The starting design was a 79-residue minibinder that paired its fourth β-strand with a strand of the target, a gamma-butyrobetaine hydroxylase-like N-terminal domain-containing protein from Pseudomonadota. All structures and outcomes described here are computational predictions, not experimental measurements.

Target sequence: MAGLDKDTPIPTEIKVQQKSKLMDVSFDNGRHFSFSFEFLRVCSPSAEVRGHGPGQETLQVGKRDVDITRVEPVGAYAVKPVFSDGHDSGIYSWDYLYLLGENQQALWSDYLARLDAAGASRDPALTPPPSAKGGCGTGGRGHSH

Starting binder sequence: GIRWGIIAPPEEEPEFRRRVNRVMDKIMAIVRSKMRQKGNDDPVVFLAPNGDSARIFIPFDDKEKGEITIFRIDQPLNQ

This is the structural model for those sequences.
């Protein structure tokens, strides 16, 4: 397979439990992992989360209550969860899901520490303020010359 | 319908076509066993390079449980 080798663990079942907010993944090597929707969302491999280069990751905040509303297969190598906050650009390959499963506790602890250091919260983000334009026209221009 | 994977393109060989048909029969058996609904996207079928097995990815919704399940199904083709 392109992007996978014969030793890559492959999911046999991916189950999205919307009421519990869990994605369960069973692999063909007997491993089973359970991921919260929030964990998947804040660890999204998308450029939106990872930024434009090393050290440019965007800390994801306010994602405590995010849902997964749809899961799309991507080729035979990945899935794309569609999140309720509109995020749908993360493509989770089988090897990435396995890596997340094996490192879940450490990644979650790191995430919580980064939130604390930034003074940020898992509670949902505020609604953006309304747009406003300013006054009714351009001011005079005092150019001489 | 069923899309061919990137590992083993379709071939006109009679034995290869018989393997594909067996995989299709197994897919239809799984769809029938769900009784309530089938997946909402096309299944994707990949044949192993040696032709001994297939992987089938089938999305299924279970609206009564609020669940979305994606199955991978490995099928030996020479049994």

Binder Gly66, Ile68, Ile70 and Arg72 made backbone hydrogen bonds with target Gln18, Val16, Ile14 and Thr12, respectively. From neighboring strands, binder Phe46 rested against target Ala76 and binder Phe57 against target Trp94. Each round mutated the parent sequence, meaning the best binder so far, and mutations were carried forward only where stated.

## Round 1

The mutation p.Ile7Leu ranked lower than the parent sequence. Binder Ile7 had touched target Met1 from a loop, and the variant could not be placed reliably. That contact does little to explain why so conservative a change mattered.

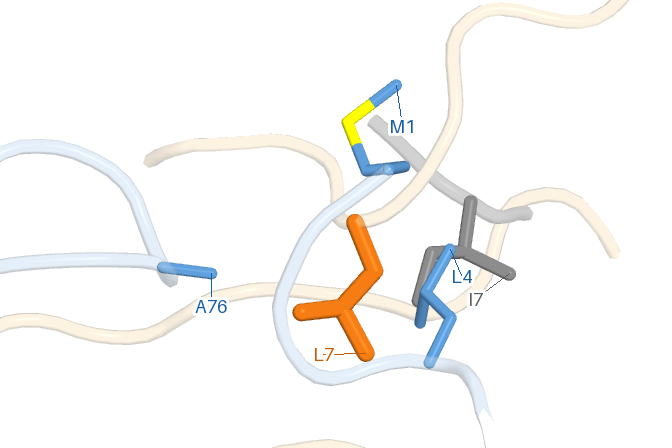
Close-up of p.Ile7Leu, with the old side chain gray, the new one orange, and target Met1, Leu4 and Ala76 blue. Only one of the repeated predictions is pictured each time, with dashes for its possible hydrogen bonds; the text counts only contacts that most of the models share.

## Round 2

The p.Ile68Glu variant scored far below the parent sequence. On the pairing strand, binder Ile68 had packed against target Val16 and Arg70. Glutamate gave no dependable binding mode, perhaps because partly burying a charge cost more than the arginine could repay.

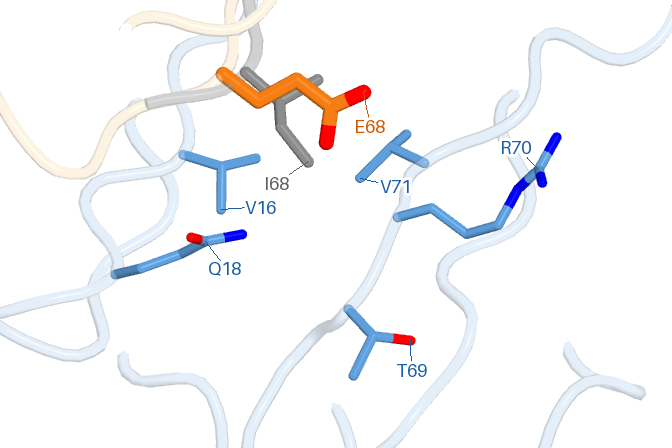
The p.Ile68Glu site with target Val16, Gln18 and Arg70.

## Round 3

In the third strand, p.Phe57Thr was computed to be strongly unfavorable. The binder's phenyl ring had met target Trp94, which a small, polar threonine probably could not reach. The resulting complex was uncertain.

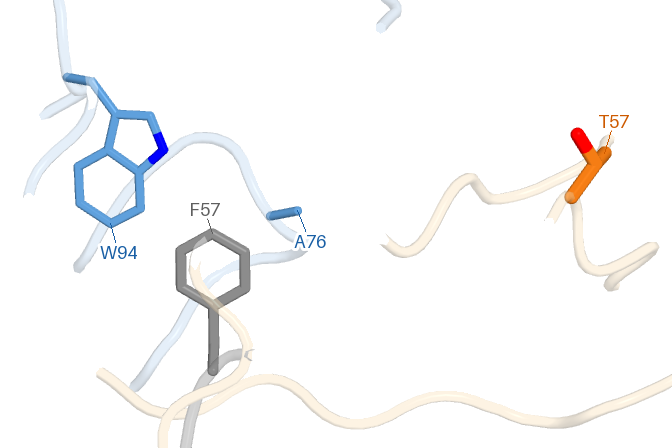
The p.Phe57Thr variant overlaid on the parent pose, with target Ala76 and Trp94.

## Round 4

At the same position, p.Phe57Ile ranked far lower than the parent sequence. Isoleucine is nonpolar but yielded no reliable pose, suggesting that packing against target Trp94 depended on the ring's shape or reach.

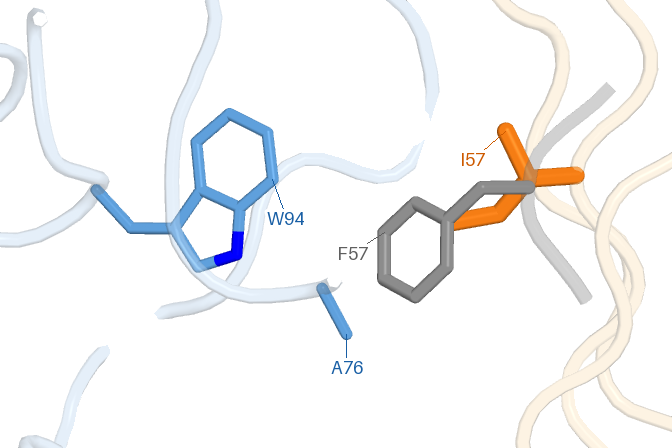
The p.Phe57Ile variant overlaid on the parent pose, with target Ala76 and Trp94.

## Round 5

The mutation p.Thr69Tyr was markedly inferior by the score. Binder Thr69 had lain against target Glu13, whereas the variant had no well-defined placement. A compact, β-branched residue may suit this part of the pairing strand better than a bulky ring.

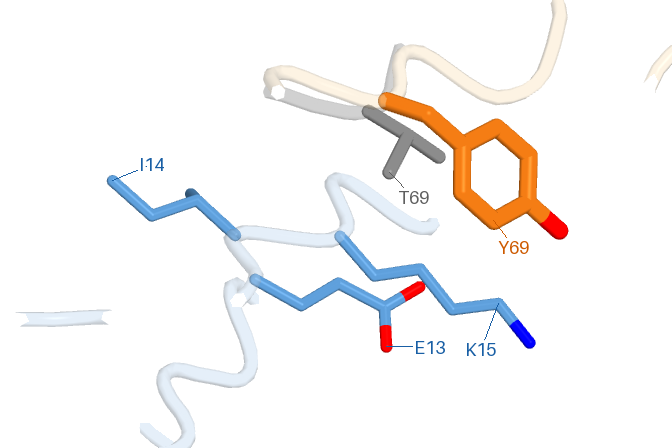
The p.Thr69Tyr site with target Glu13, Ile14 and Lys15.

## Round 6

Together, p.Phe46Tyr + p.Phe57Gln + p.Arg72Gly scored below the parent sequence. The phenylalanines had contacted target Ala76 and Trp94. Binder Arg72 had packed against target Thr12, hydrogen-bonded to the backbone of target Pro11 and formed a salt bridge with target Asp28. No trustworthy pose emerged, and the loss could not be assigned to one mutation.

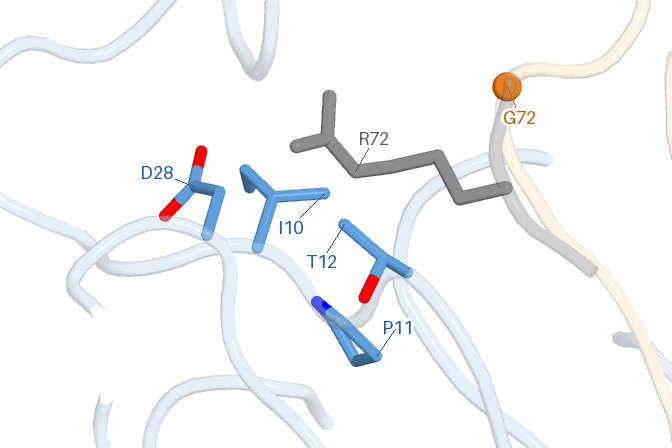
The p.Arg72Gly site with target Pro11, Thr12 and Asp28.

## Round 7

The combination p.Ile7Leu + p.Ser53Tyr + p.Arg72Ile ranked higher and became the parent sequence. Binder Ile72 lacked arginine's salt bridge and its hydrogen bond to target Pro11, but kept the backbone pairing and nestled against target Pro11, Thr12, Ile14 and Trp94, a largely nonpolar patch suited to an aliphatic side chain.

Binder Leu7 exchanged target Met1 for Leu4 and Ala76, and binder Tyr53 reached target Leu4 where serine had made no lasting contact. Binder Arg55 also gained packing with target Ile10 and Ala76 and a hydrogen bond to the latter's backbone. No single mutation could be credited, and p.Ile7Leu alone had been unfavorable.

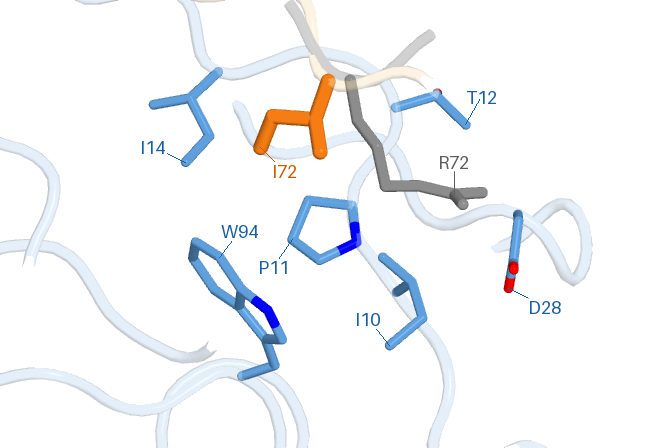
The p.Arg72Ile site with target Pro11, Thr12, Ile14, Asp28 and Trp94.

## Round 8

The set p.Phe57Asn + p.Lys65Gln + p.Ile72Val was computed to be highly unfavorable. Binder Phe57 had covered target Pro73, Ala76 and Trp94, binder Lys65 had only grazed target Lys19, and binder Ile72 had occupied the nonpolar patch. The variant's placement was unresolved. Losing the ring was a plausible cause, given rounds 3 and 4, but was not isolated here.

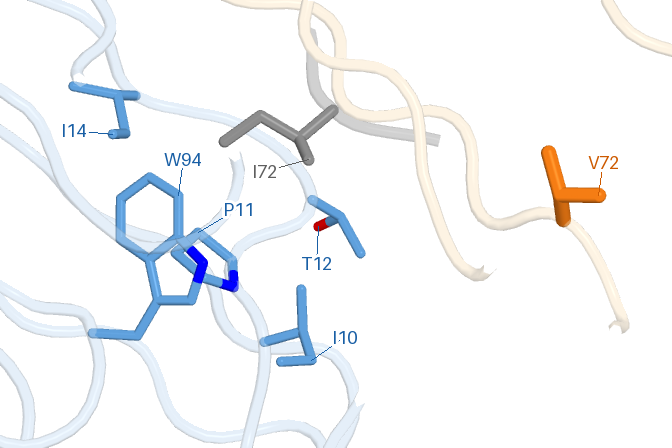
The p.Ile72Val site overlaid on the parent pose, with target Pro11, Thr12, Ile14 and Trp94.

## Round 9

With p.Phe46Tyr, the design ranked much lower. Binder Phe46, in the second strand, had sat against target loop residues Gly75 and Ala76. Tyrosine gave no reliable complex, possibly because its hydroxyl lacked room or a hydrogen-bond partner.

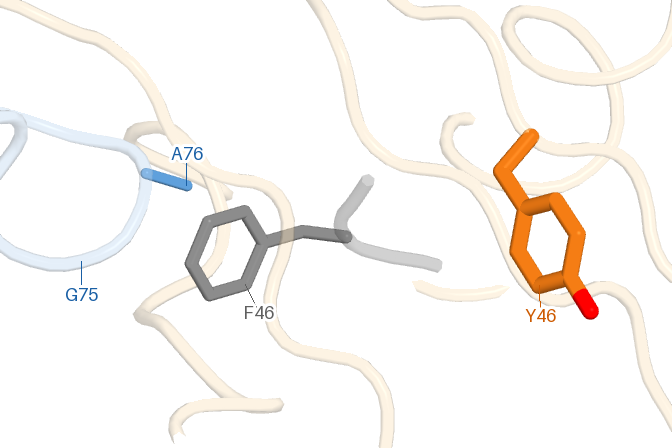
The p.Phe46Tyr variant overlaid on the parent pose, with target Gly75 and Ala76.

## Round 10

The variant p.Leu7Trp + p.Gly66Met + p.Glu67Asp scored far below the parent sequence. Binder Leu7 had touched target Leu4 and Ala76, while binder Gly66 paired with target Gln18 and binder Glu67 leaned on target Lys15. The new pose was uncertain. Added bulk or the shorter acid could have interfered, but their effects were inseparable.

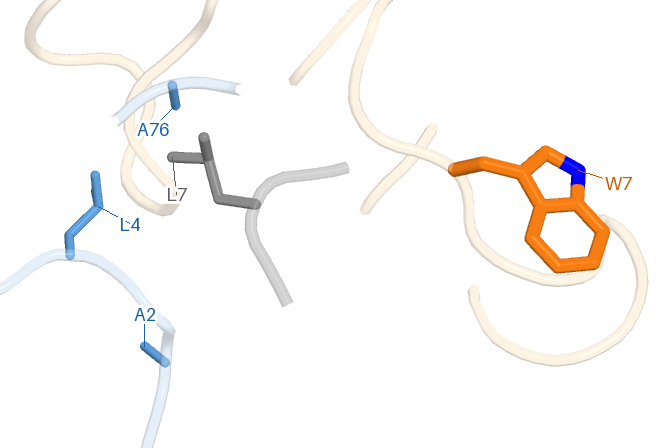
The p.Leu7Trp site overlaid on the parent pose, with target Ala2, Leu4 and Ala76.

## Round 11

The mutation p.Gln75Phe left the ranking essentially unchanged. Neither side chain at this fourth-strand position engaged the target consistently, so the ring apparently had nothing to cover. Binder Leu7 lost contact with target Ala76.

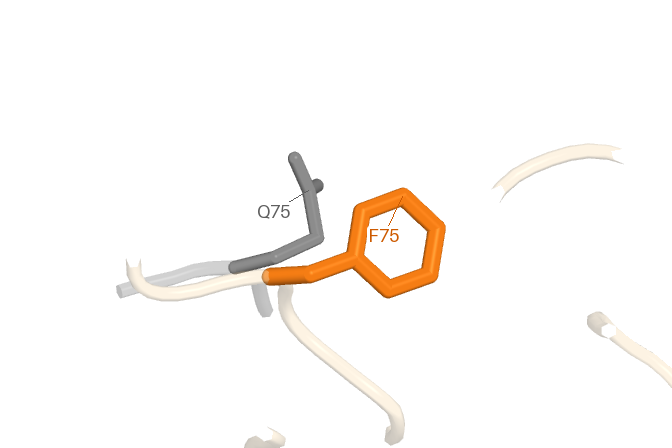
The p.Gln75Phe site, with no target residue near enough to draw.

## Round 12

The p.Ile70Thr variant scored about level with the parent sequence. Threonine, also β-branched, preserved the backbone bond to target Ile14 but lost packing with target Val71. Binder Val44 and Phe46 gained contact with target Pro73, while binder Leu7 and Glu67 parted from target Ala76 and Lys15, respectively. These changes may have offset one another.

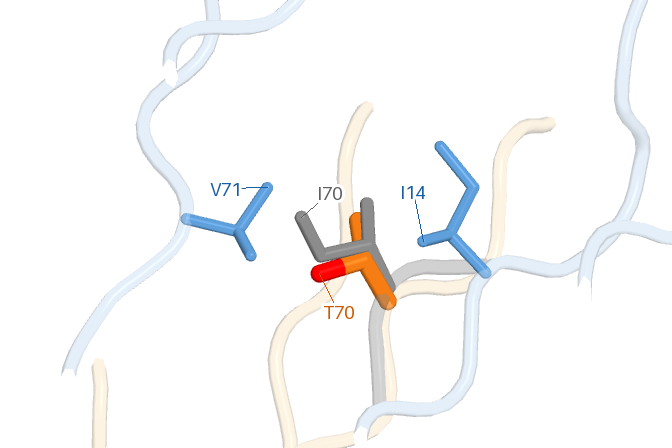
The p.Ile70Thr site with target Ile14 and Val71.

## Round 13

The loop mutation p.Leu7Lys was superior by the score and was carried forward. Leucine had touched target Leu4 and Ala76, whereas lysine made no persistent contact. Binder Val44 and Phe46 now met target Pro73, so the benefit may have come indirectly from a shift in seating.

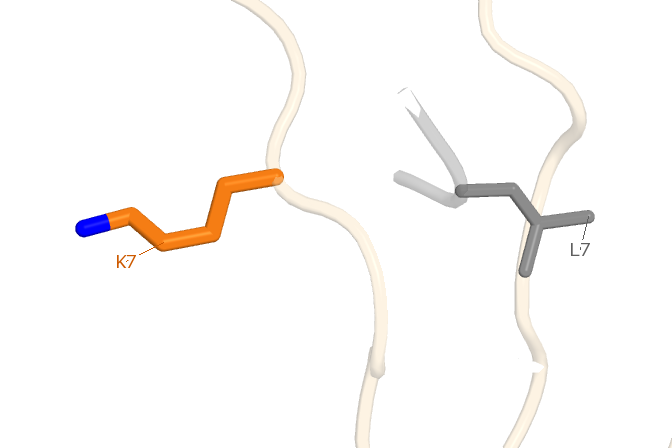
The p.Leu7Lys site, with the old binder overlaid on the new pose and no target residue near enough to draw.

## Round 14

Repeated in the new parent sequence, p.Phe46Tyr was again computed to be strongly unfavorable. Binder Phe46 had contacted target Pro73, Gly75 and Ala76. The tyrosine variant remained poorly placed, reinforcing the inference that this loop disfavored a hydroxyl.

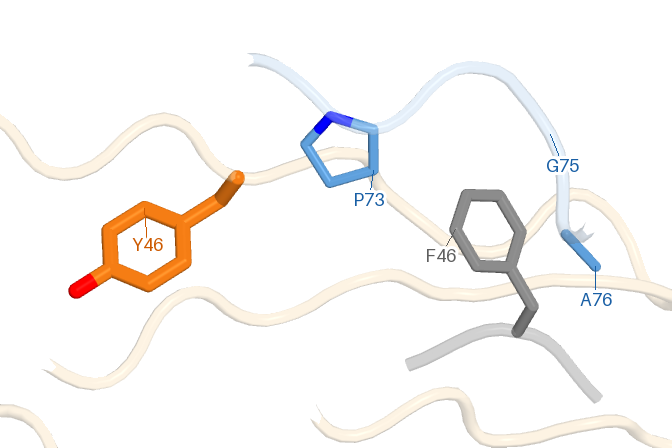
The p.Phe46Tyr variant overlaid on the parent pose, with target Pro73, Gly75 and Ala76.

## Round 15

The mutation p.Arg55Met was roughly neutral by the score. From the third strand, methionine retained packing with target Ile10 and Ala76 but lost the hydrogen bond to the latter's backbone, suggesting that bond was dispensable. Binder Ile72 also lost contact with target Trp94.

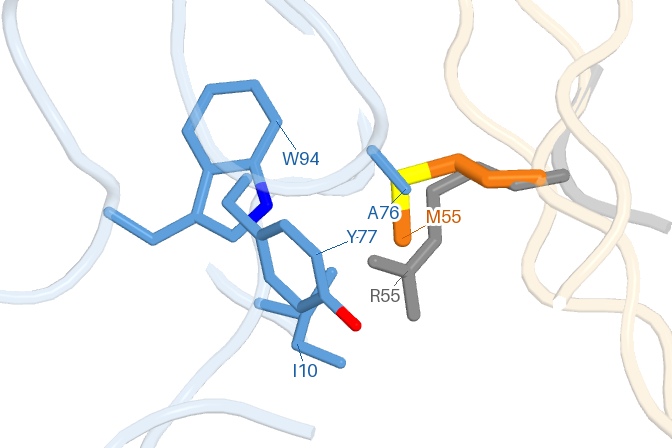
The p.Arg55Met site with target Ile10, Ala76, Tyr77 and Trp94.

## Round 16

The p.Phe46Gln variant ranked far lower. It had no credible pose, and its flexible amide probably substituted poorly for a ring against target Pro73, Gly75 and Ala76. Like tyrosine, glutamine brought polarity to a nonpolar contact.

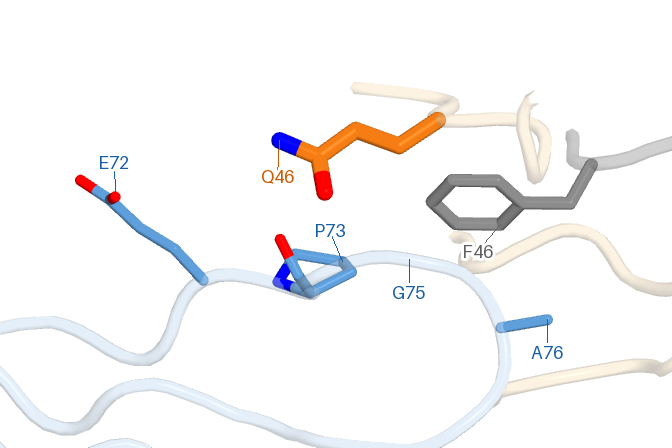
The p.Phe46Gln variant overlaid on the parent pose, with target Glu72, Pro73, Gly75 and Ala76.

## Round 17

With p.Arg55Val, the design ranked about the same. Valine still touched target Ala76 but neither bonded to its backbone nor reached target Ile10. As with methionine, nonpolar packing appeared sufficient.

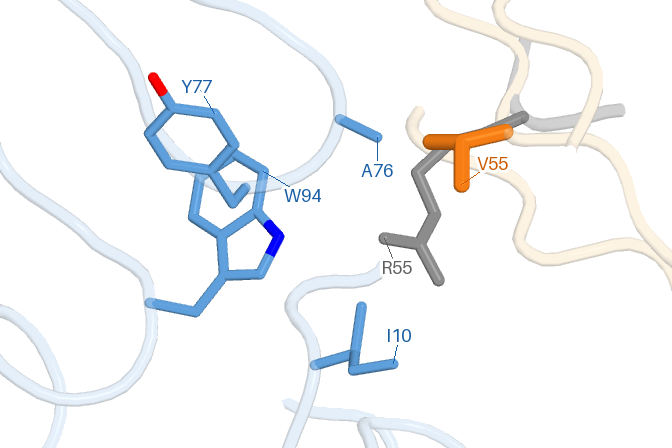
The p.Arg55Val site with target Ile10, Ala76, Tyr77 and Trp94.

## Round 18

The mutation p.Ile72Trp was far inferior by the score. Tryptophan kept the backbone pairing and contacts with target Pro11, Ile14 and Trp94, and additionally reached target Val79. However, it lost packing with target Thr12, as did binder Arg55 with target Ala76. The large indole may have distorted the surrounding fit.

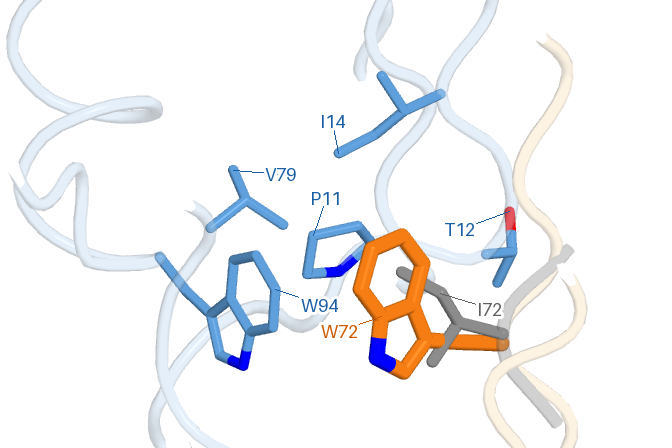
The p.Ile72Trp site with target Pro11, Thr12, Ile14, Val79 and Trp94.

## Round 19

The mutation p.Pro59Ile scored far above the parent sequence and was retained. Proline had made no stable target contact, whereas isoleucine packed against target Pro73. It also supplied a backbone NH and may have regularized the third strand. Binder Ala48, Ile68 and Ile70 gained packing with target Ala76, Val16 and Ile14, respectively. Meanwhile, binder Val44 left target Pro73, and binder Phe46 left target Gly75 and Ala76.

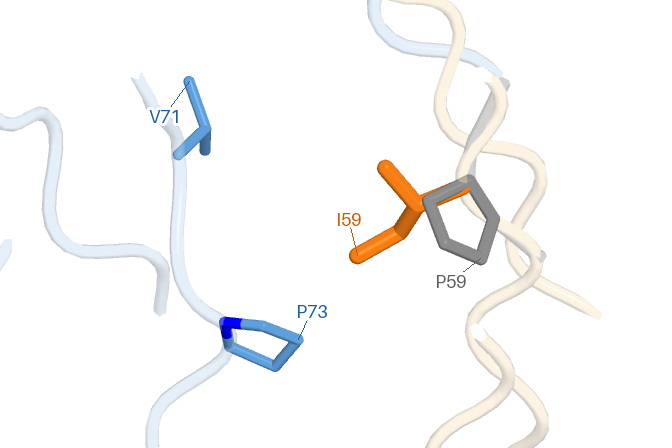
The p.Pro59Ile site with target Val71 and Pro73.

## Final design and target preferences

The best design carried p.Ile7Lys + p.Ser53Tyr + p.Pro59Ile + p.Arg72Ile. It ranked far higher than the starting design, and its interface was predicted with confidence.

Final binder sequence: GIRWGIKAPPEEEPEFRRRVNRVMDKIMAIVRSKMRQKGNDDPVVFLAPNGDYARIFIIFDDKEKGEITIFIIDQPLNQ

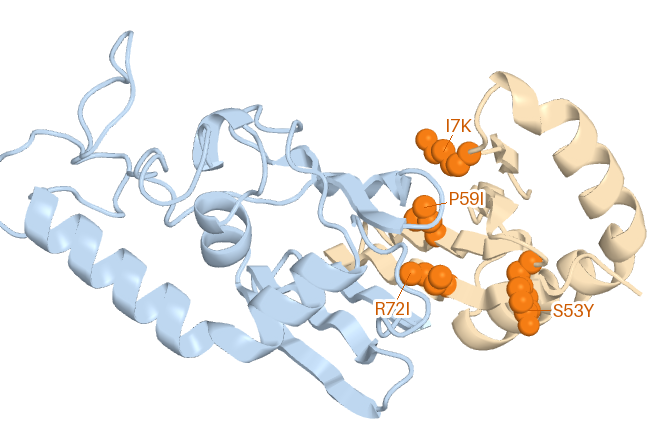
The final complex, with the target pale blue, the binder pale orange, and side chains that differ from the start as orange spheres.

The predictions favored a binder that paired its backbone, through positions 66, 68, 70 and 72, with the target strand from Thr12 to Gln18, supported by well-fitted nonpolar side chains. On the binder, isoleucine was preferred to glutamate at 68, and threonine to tyrosine at 69. Isoleucine at 72 suited the patch around target Pro11 and Trp94, although it arrived alongside other mutations.

Beside that strand, target Pro73, Ala76 and Trp94 were best matched by phenylalanine at binder positions 46 and 57 and isoleucine at 59. Binder position 55 tolerated methionine or valine, 70 tolerated threonine, and 7 needed no direct contact. The predictions argued against polar groups at binder position 46, loss of the ring at 57, an acid at 68, and bulky aromatics at 69 or 72.